Side-chain preferences of a minibinder against the HopJ type III effector protein

An exposed isoleucine marks this site on the HopJ type III effector protein. It sits on a helix between a methionine and a phenylalanine, with a short, more polar loop nearby.

The target sequence: MNKEIKSFQDFIAFIDENYHFTPTAFKNGNHFNQAGENNGSCKVFAYAKQEQLSQKDTLELFGQYFQDVQNTPEGTDHQNIRNFMIFGWDGIQFERVALVKK

The starting binder, a helical design of 78 residues: NYSPEFMRAAYGVFYLLYRFGLDSPRLNELIKQFKEYFSKDEEKAEKIFEEIRKLVKKEAKEKILASGQTGELALLSQ

Computed backbone of the complex, before any changes:
Amino acid sequence: MNKEIKSFQDFIAFIDENYHFTPTAFKNGNHFNQAGENNGSCKVFAYAKQEQLSQKDTLELFGQYFQDVQNTPEGTDHQNIRNFMIFGWDGIQFERVALVKK
Amino acid sequence: NYSPEFMRAAYGVFYLLYRFGLDSPRLNELIKQFKEYFSKDEEKAEKIFEEIRKLVKKEAKEKILASGQTGELALLSQ
């Protein structure tokens, strides 16, 4: 399997192929995500936490959406990305396990 | 319970931290304090944030001027 991840869509495909995903509530700084909300962010943070990725490497998994955030510093979209830039791993709290390897 | 205006300013300031790789000892100390008080004392966290904002603008400006890429100064007027 090609393990090179070049875009957010590639990352999501990799996760869906290799993991059982359970939509899971999680906190990201002052932003609370209910189970089923922002499932893309849920998958990024769950995977990156399990793989012990740095804040920087985790942000890169968002691909073009991280680039969008970097191009719009005053924006309020992509709140999970913007909050993770502020709080890093200290701000992430999952209620349950979201990803189990197949 | 932070206002949307405050959160926008915070996103912008931390973007500058990331973009310019700012990691001076004083700045790191202030960020640690900000995170500590963020959920405990909003007034104190906001005061600490303003010190972070001032220091980030100063340090980012110094990096931009040292690099000679003065076109990036516009990022500080946000």
């Amino acid at each position: 399997m090609n393990k090179e991840i070049k875009s957010f869509q590639d990352f999501i495909a990799f996760i869906d192929e290799n993991y059982h995903f359970t939509p899971t509530a999680f906190k990201n700084g002052n932003h609370f995500n209910q189970a089923g909300e922002n499932n893309g962010s849920c998958k990024v943070f769950a995977y990156a936490k399990q793989e012990q990725l740095s804040q920087k490497d985790t942000l890169e998994l968002f691909g073009q959406y991280f680039q969008d955030v970097q191009n719009t510093p005053e924006g309020t979209d992509h709140q999970n990305i913007r909050n993770f830039m502020i709080f890093g791993w200290d701000g992430i709290q999952f209620e349950r396990v979201a990803l189990v390897k197949k | 319970n932070y206002s949307p205006e405050f959160m926008r300013a915070a996103y912008g300031v931390f973007y500058l931290l990331y973009r310019f790789g700012l990691d001076s000892p004083r700045l790191n100390e202030l960020i640690k304090q900000f995170k500590e008080y963020f959920s405990k004392d909003e007034e104190k966290a906001e005061k600490i944030f303003e010190e972070i904002r001032k220091l980030v603008k100063k340090e980012a400006k110094e990096k931009i001027l040292a690099s000679g890429q003065t076109g990036e100064l516009a990022l500080l007027s946000q």

Every structure and binding outcome here came from prediction, and none was measured. A script chose the mutations, all in the binder, and each mutant was compared with the parent, meaning the best design up to that point.

In the starting model, the binder's first helix laid Tyr11 and Phe14 against that isoleucine, target Ile86, with binder Arg8, Tyr15 and Tyr18 covering the surrounding surface. From the second helix, binder Lys35 and Phe38 met target Phe87.

The pair p.Ala10Phe and p.Tyr15Phe, both in the first helix, was predicted to be detrimental to binding. Binder Ala10 had grazed target Ile86, while Tyr15 had lain against target Gln70, Pro73 and Met85, hydrogen bonding to the Gln70 backbone. The mutant could not be placed reliably, so crowding at position 10 could not be distinguished from loss of the hydroxyl.

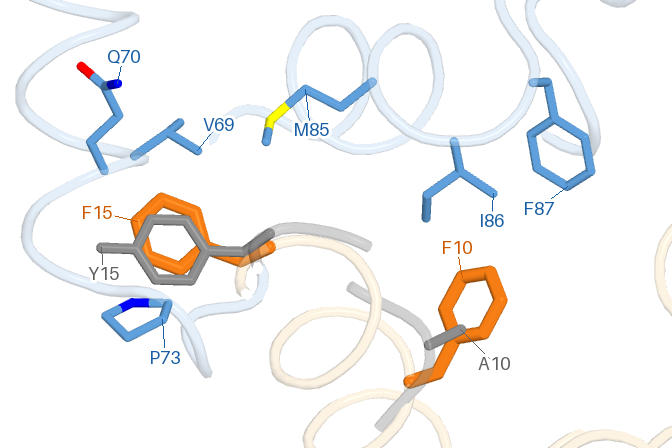
Mutations p.Ala10Phe and p.Tyr15Phe near target Gln70, Pro73, Met85 and Ile86, with old side chains gray, new ones orange and target residues blue. Dashes in these pictures mark polar contacts in a single prediction; some don't hold up in repeat predictions, and the text doesn't count them.

Computed binding by the p.Phe14Gln mutant trailed that of the parent. The ring had rested on target Ile86, and with glutamine no convincing complex emerged. A polar amide is presumably a poor cover for an aliphatic side chain.

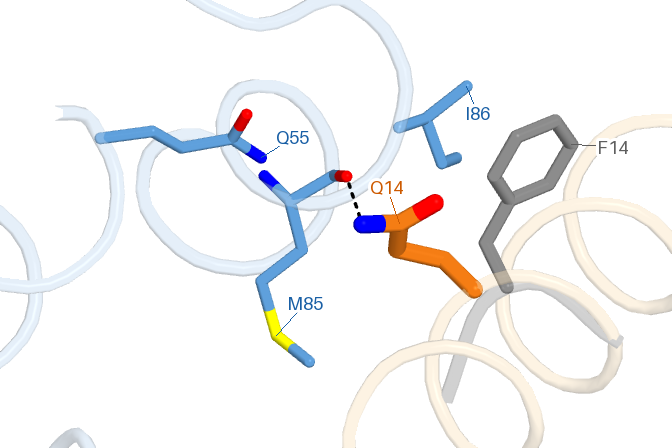
Mutation p.Phe14Gln beside target Gln55, Met85 and Ile86.

Once p.Lys35Gly was in the second helix, predicted affinity was lower. The lysine had lain against target Phe87, and the mutant found no dependable binding mode. Glycine removes that surface and tends to loosen helices, and either effect could have mattered.

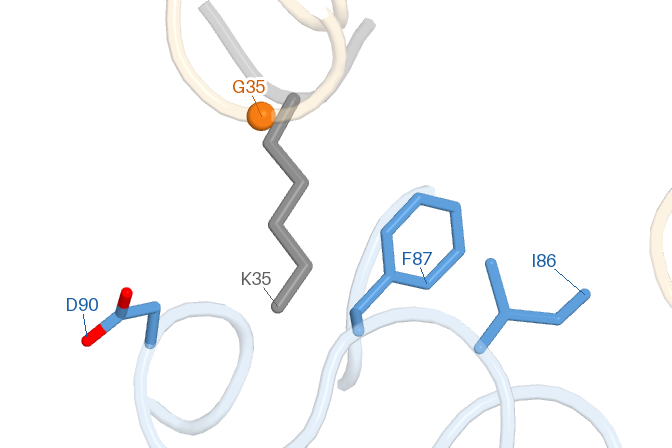
Mutation p.Lys35Gly with target Ile86, Phe87 and Asp90.

I read the prediction for p.Phe38Asp, a turn further along, as a loss for binding. The phenylalanine had covered target Asn30 and Phe87, whereas the mutant's placement was uncertain. A short carboxylate probably suited that aromatic neighbour badly.

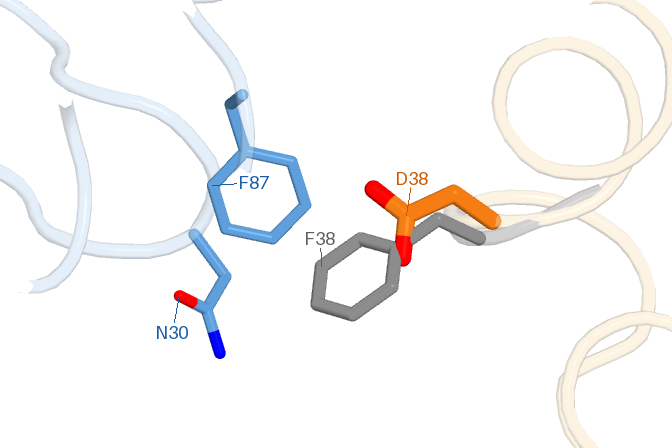
Mutation p.Phe38Asp facing target Asn30 and Phe87.

With p.Arg53Lys, the complex was expected to form about as readily as before. Neither side chain at this third-helix position kept contact with the target, and the charge was conserved. The starting design remained the parent.

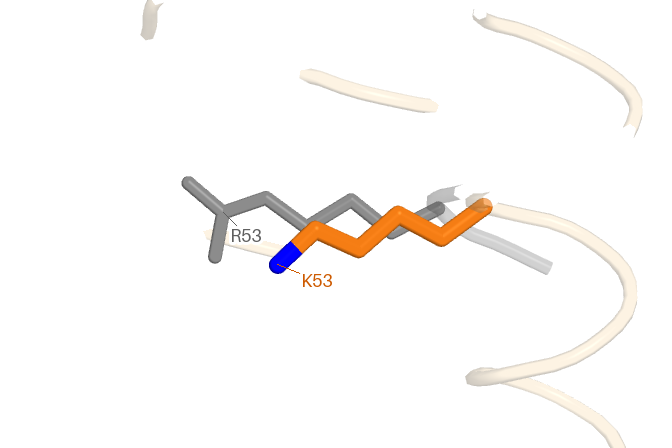
Mutation p.Arg53Lys, with no target residue near enough to draw.

In the fourth helix, p.Glu72Leu was predicted to be strongly beneficial. The glutamate had made no lasting contact, and the leucine only brushed target Pro73, but binder Leu75 now settled onto target Pro73 and Glu74. I suspect that exchanging an acid for a hydrophobic residue let this helix approach a loop that carries its own negative charge. This mutant became the parent.

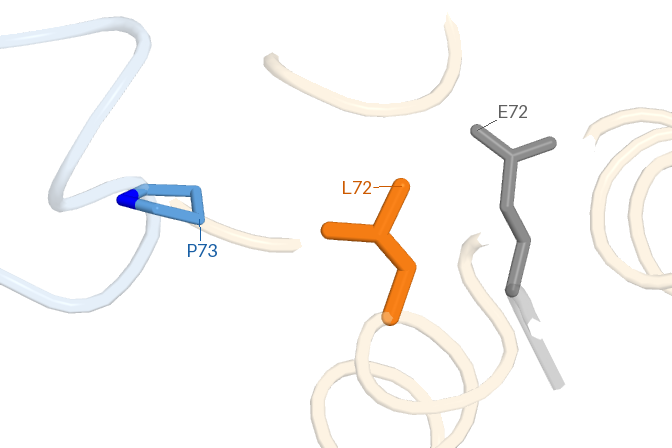
Mutation p.Glu72Leu near target Pro73, with the old binder superposed on the new pose.

Modelled binding by the mutant carrying p.Tyr11Met and p.Phe14Thr fell far behind the parent's. Binder Tyr11 had touched target Thr76, Arg82 and Ile86 and hydrogen bonded to Asn83, while binder Phe14 had also leaned on Ile86. No trustworthy arrangement remained. Removing both rings probably stripped the centre of the interface, though their shares could not be separated.

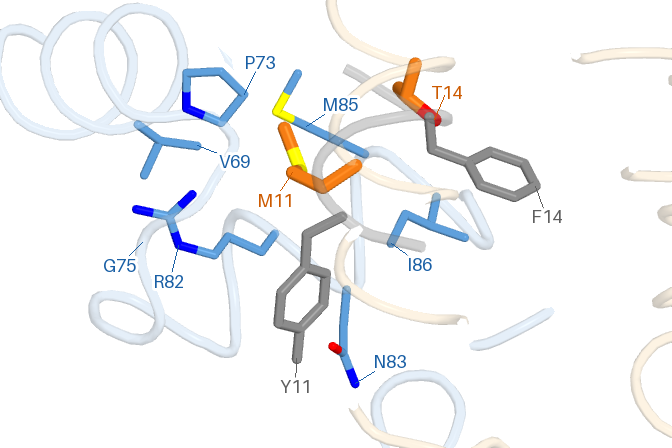
Mutations p.Tyr11Met and p.Phe14Thr among target Arg82, Asn83, Met85 and Ile86.

With p.Ala10Pro and p.Leu75Ala in the sequence, computed affinity was much lower. Binder Ala10 had been at the edge of target Ile86 and Leu75 against target Pro73 and Glu74; the mutant had no well-defined position. Proline could have distorted the first helix, and alanine offers the loop little surface, but neither was tested alone.

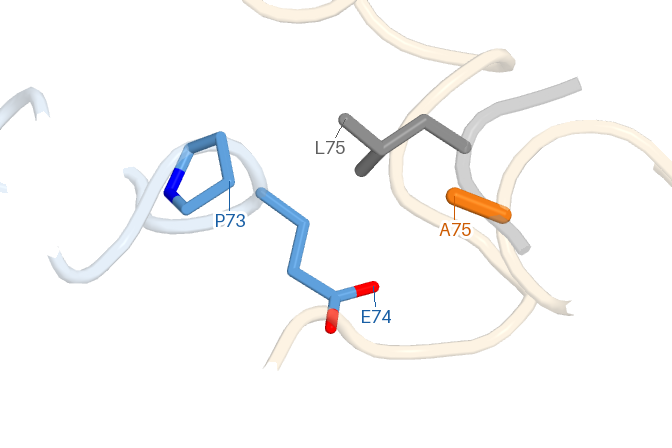
Mutation p.Leu75Ala by target Pro73 and Glu74, with the mutant superposed on the earlier design's pose.

By the prediction, p.Tyr18Ile in the first helix was a loss for binding. The tyrosine had contacted target Leu59, Phe66 and Met85. Isoleucine kept Leu59 and Met85 but exchanged Phe66 for Gln55 and Lys56, and the binder shifted. Some contacts formed elsewhere, while others went, including the hydrogen bond from binder Tyr11 to target Asn83. The long aromatic side chain may have held the helix in register.

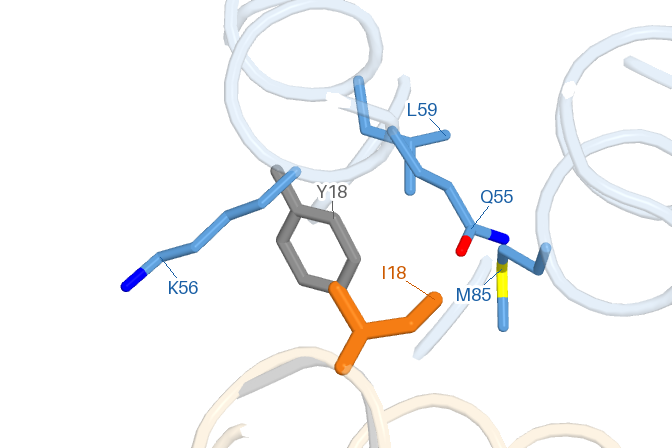
Mutation p.Tyr18Ile with target Gln55, Lys56, Leu59 and Met85, the old binder overlaid on the new pose.

With p.Tyr15His and p.Tyr18Leu together, the complex was predicted to form far less readily. Binder His15 hydrogen bonded to target Gln70 but lacked the tyrosine's contact with Pro73. Binder Leu18 left target Leu59, Phe66 and Met85 for Gln55, and binder Arg8 and Leu75 lost contacts with the target loop. Again an aliphatic residue at 18 missed Phe66, although the histidine may have shared the blame.

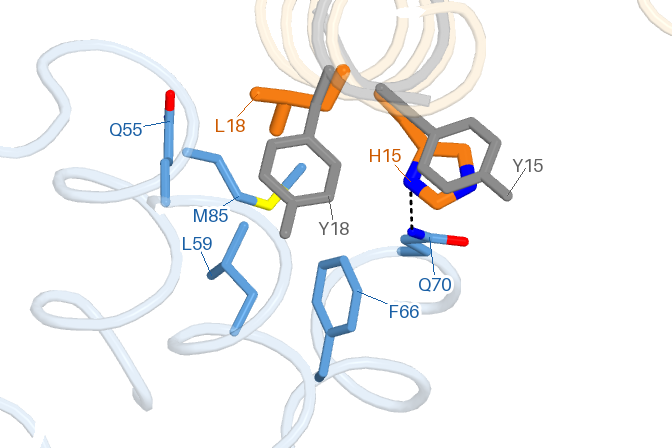
Mutations p.Tyr15His and p.Tyr18Leu near target Gln55, Leu59, Phe66, Gln70 and Met85, the old binder overlaid on the new pose.

The pair p.Pro4Glu and p.Ala10Val, both in the first helix, was predicted to be beneficial. Binder Glu4 just reached target Thr76, where proline had made no stable contact, and Val10 sat properly against target Ile86, which alanine had only skimmed. Binder Arg8 also gained a hydrogen bond to the backbone of target Glu74. Fuller cover of the isoleucine is an attractive explanation, but the credit belongs to the pair, and both were carried forward.

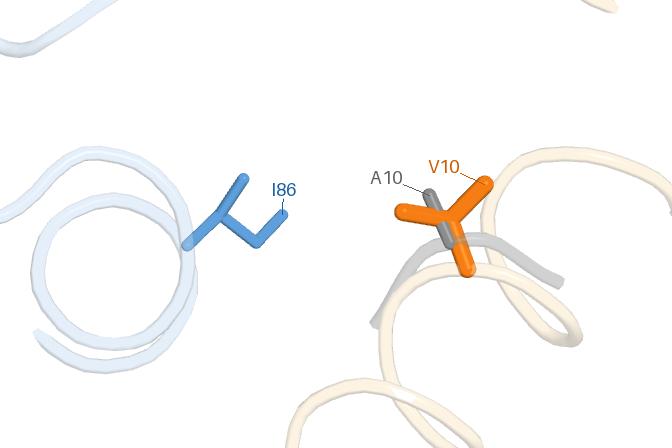
Mutation p.Ala10Val beside target Ile86.

Predicted binding by the p.Phe14Val mutant trailed the parent's by a wide margin. Valine retained target Ile86 and added Met85, and binder Glu4 and Lys35 gained polar interactions with target Thr76 and Asp90, respectively. However, binder Tyr15 lost target Met85, and Tyr18 lost target Lys56 and Leu59. Taken with the glutamine result, this suggested that hydrophobicity alone was insufficient and that the ring's bulk helped seat its neighbours.

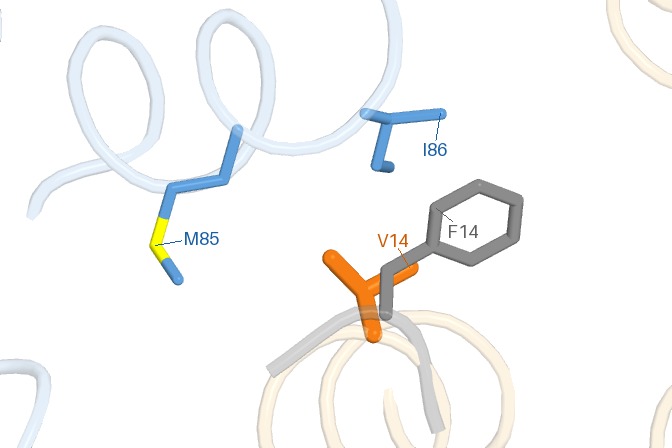
Mutation p.Phe14Val against target Met85 and Ile86.

Once p.Arg8His and p.Lys35Arg were present, expected affinity was far lower. Binder His8 kept target Thr76 but lost both the packing and the backbone hydrogen bond at Glu74. Binder Arg35 still lay on target Phe87, though its hydrogen bond went to the backbone of Ile86 instead of Phe87. These modest changes did not fully explain so large a drop.

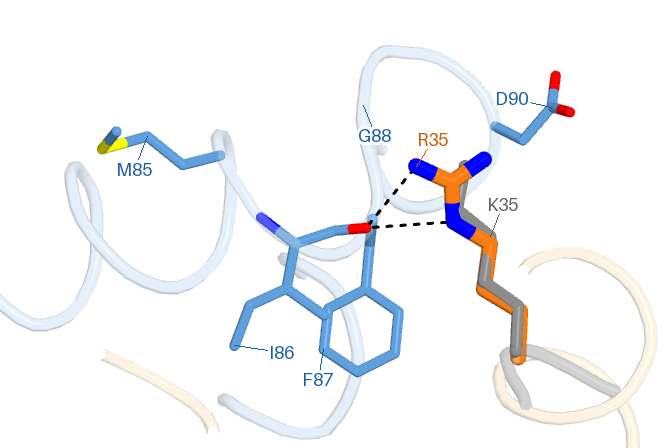
Mutation p.Lys35Arg near target Ile86, Phe87 and Asp90.

I read the prediction for p.Tyr15Phe alone as neutral for binding. Either ring contacted target Gln70, Pro73 and Met85, and in this parent the tyrosine no longer showed its earlier hydrogen bond, so the hydroxyl seemed dispensable. That cast suspicion on p.Ala10Phe in the first mutant, although the background differed. The parent kept its tyrosine.

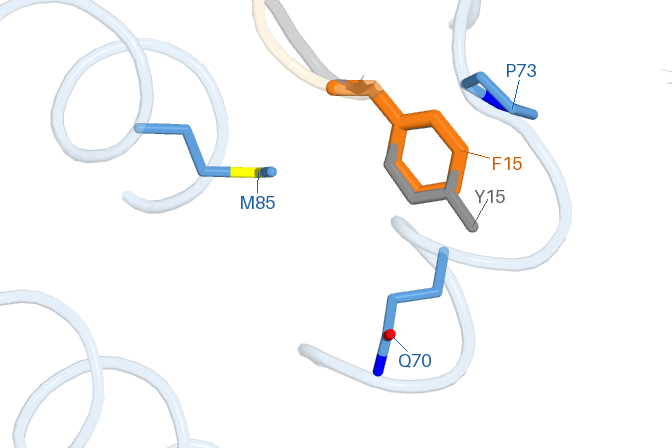
Mutation p.Tyr15Phe with target Gln70, Pro73 and Met85.

With p.Leu17Ile in the first helix, the complex was expected to form more readily. Neither residue made a persistent contact with the target, so the interface offered no explanation; an effect on the binder's own packing is only a guess. The mutation passed into the parent.

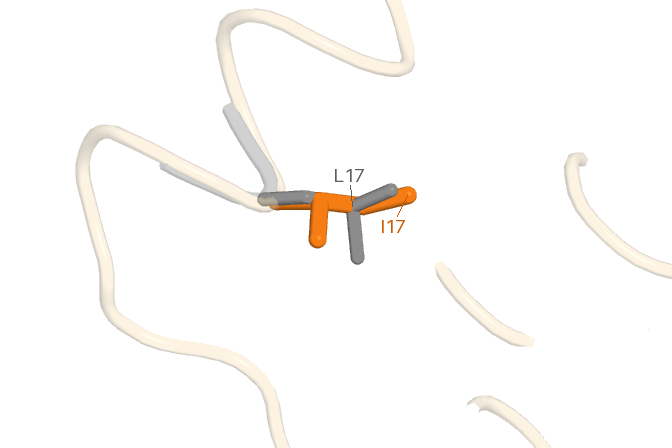
Mutation p.Leu17Ile, with no target residue within drawing distance.

On its own, p.Arg8His was predicted to be detrimental. This time histidine preserved the hydrogen bond to the target Glu74 backbone and the contact with Thr76, yet it still lacked arginine's packing against Glu74. Arginine's length, and perhaps its positive charge beside an acid, seemed to count.

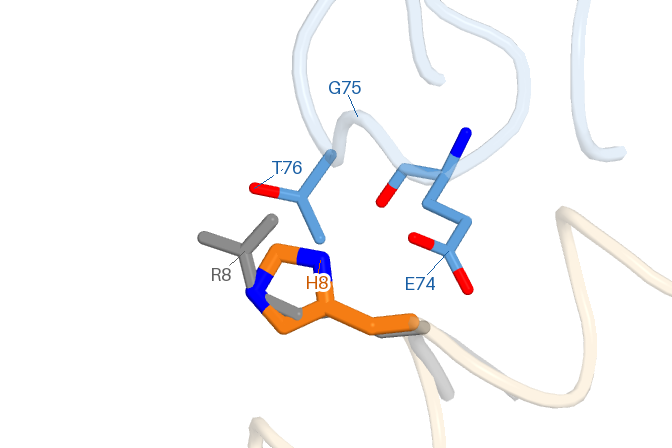
Mutation p.Arg8His alongside target Glu74, Gly75 and Thr76.

Computed binding by the p.Gly12Arg mutant fell short of the parent's. This first-helix glycine had only lightly touched target Pro73 and Glu74. Arginine lay against Glu74 and formed a salt bridge with it, and binder Tyr15 regained its hydrogen bond to the target Gln70 backbone, but binder Leu75 came off the loop. The new polar interactions apparently did not repay the lost packing.

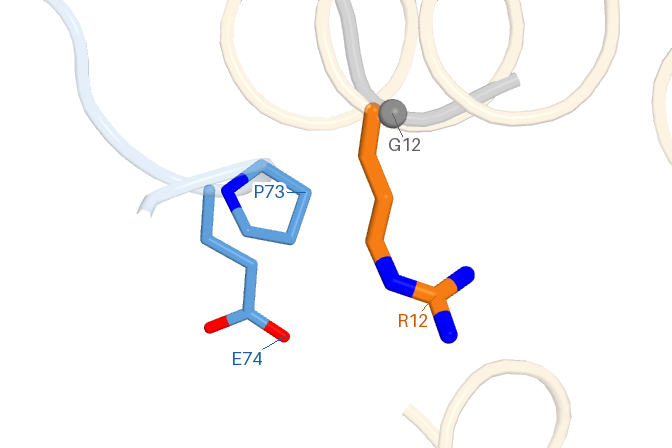
Mutation p.Gly12Arg next to target Pro73 and Glu74.

The best design in the series therefore carried p.Pro4Glu, p.Ala10Val, p.Leu17Ile and p.Glu72Leu, and its predicted binding ranked far above that of the start.

Its sequence: NYSEEFMRAVYGVFYLIYRFGLDSPRLNELIKQFKEYFSKDEEKAEKIFEEIRKLVKKEAKEKILASGQTGLLALLSQ

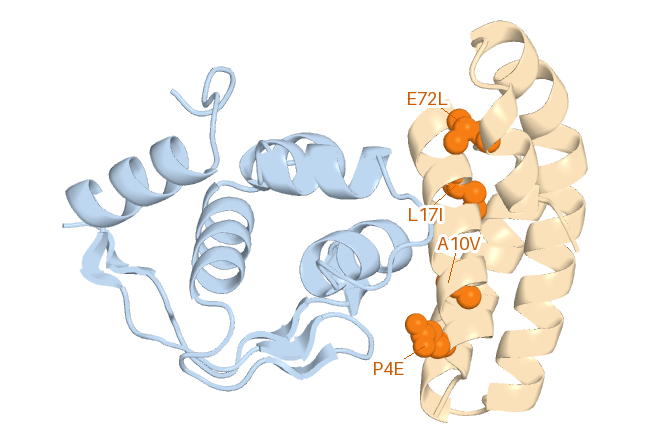
The whole final complex, with the target pale blue, the binder pale orange and side chains that differ from the start as orange spheres.

For this target, the predictions favored a binder that surrounds target Met85, Ile86 and Phe87 with aromatic rings. On the binder, that meant Tyr11 and Phe14 over the isoleucine, with Tyr11 hydrogen bonded to target Asn83, tyrosine or phenylalanine at 15, and Tyr18 reaching target Leu59 and Phe66. Binder Lys35 and Phe38 flanked target Phe87, the lysine also pairing with target Asp90 in the final model. A compact Val10, introduced together with Glu4, added cover on the isoleucine, and Ile17 helped without a steady contact.

At the target loop from Pro73 to Thr76, the models preferred a long, basic binder Arg8, glycine over arginine at 12, and leucine over glutamate at 72, with Leu75 resting on the loop. They disfavored smaller or polar replacements for the interface rings, glycine at 35, and a salt bridge gained at the expense of packing. Phenylalanine or proline at 10 and arginine at 35 remained suspect, having appeared only in double mutants predicted to bind less well.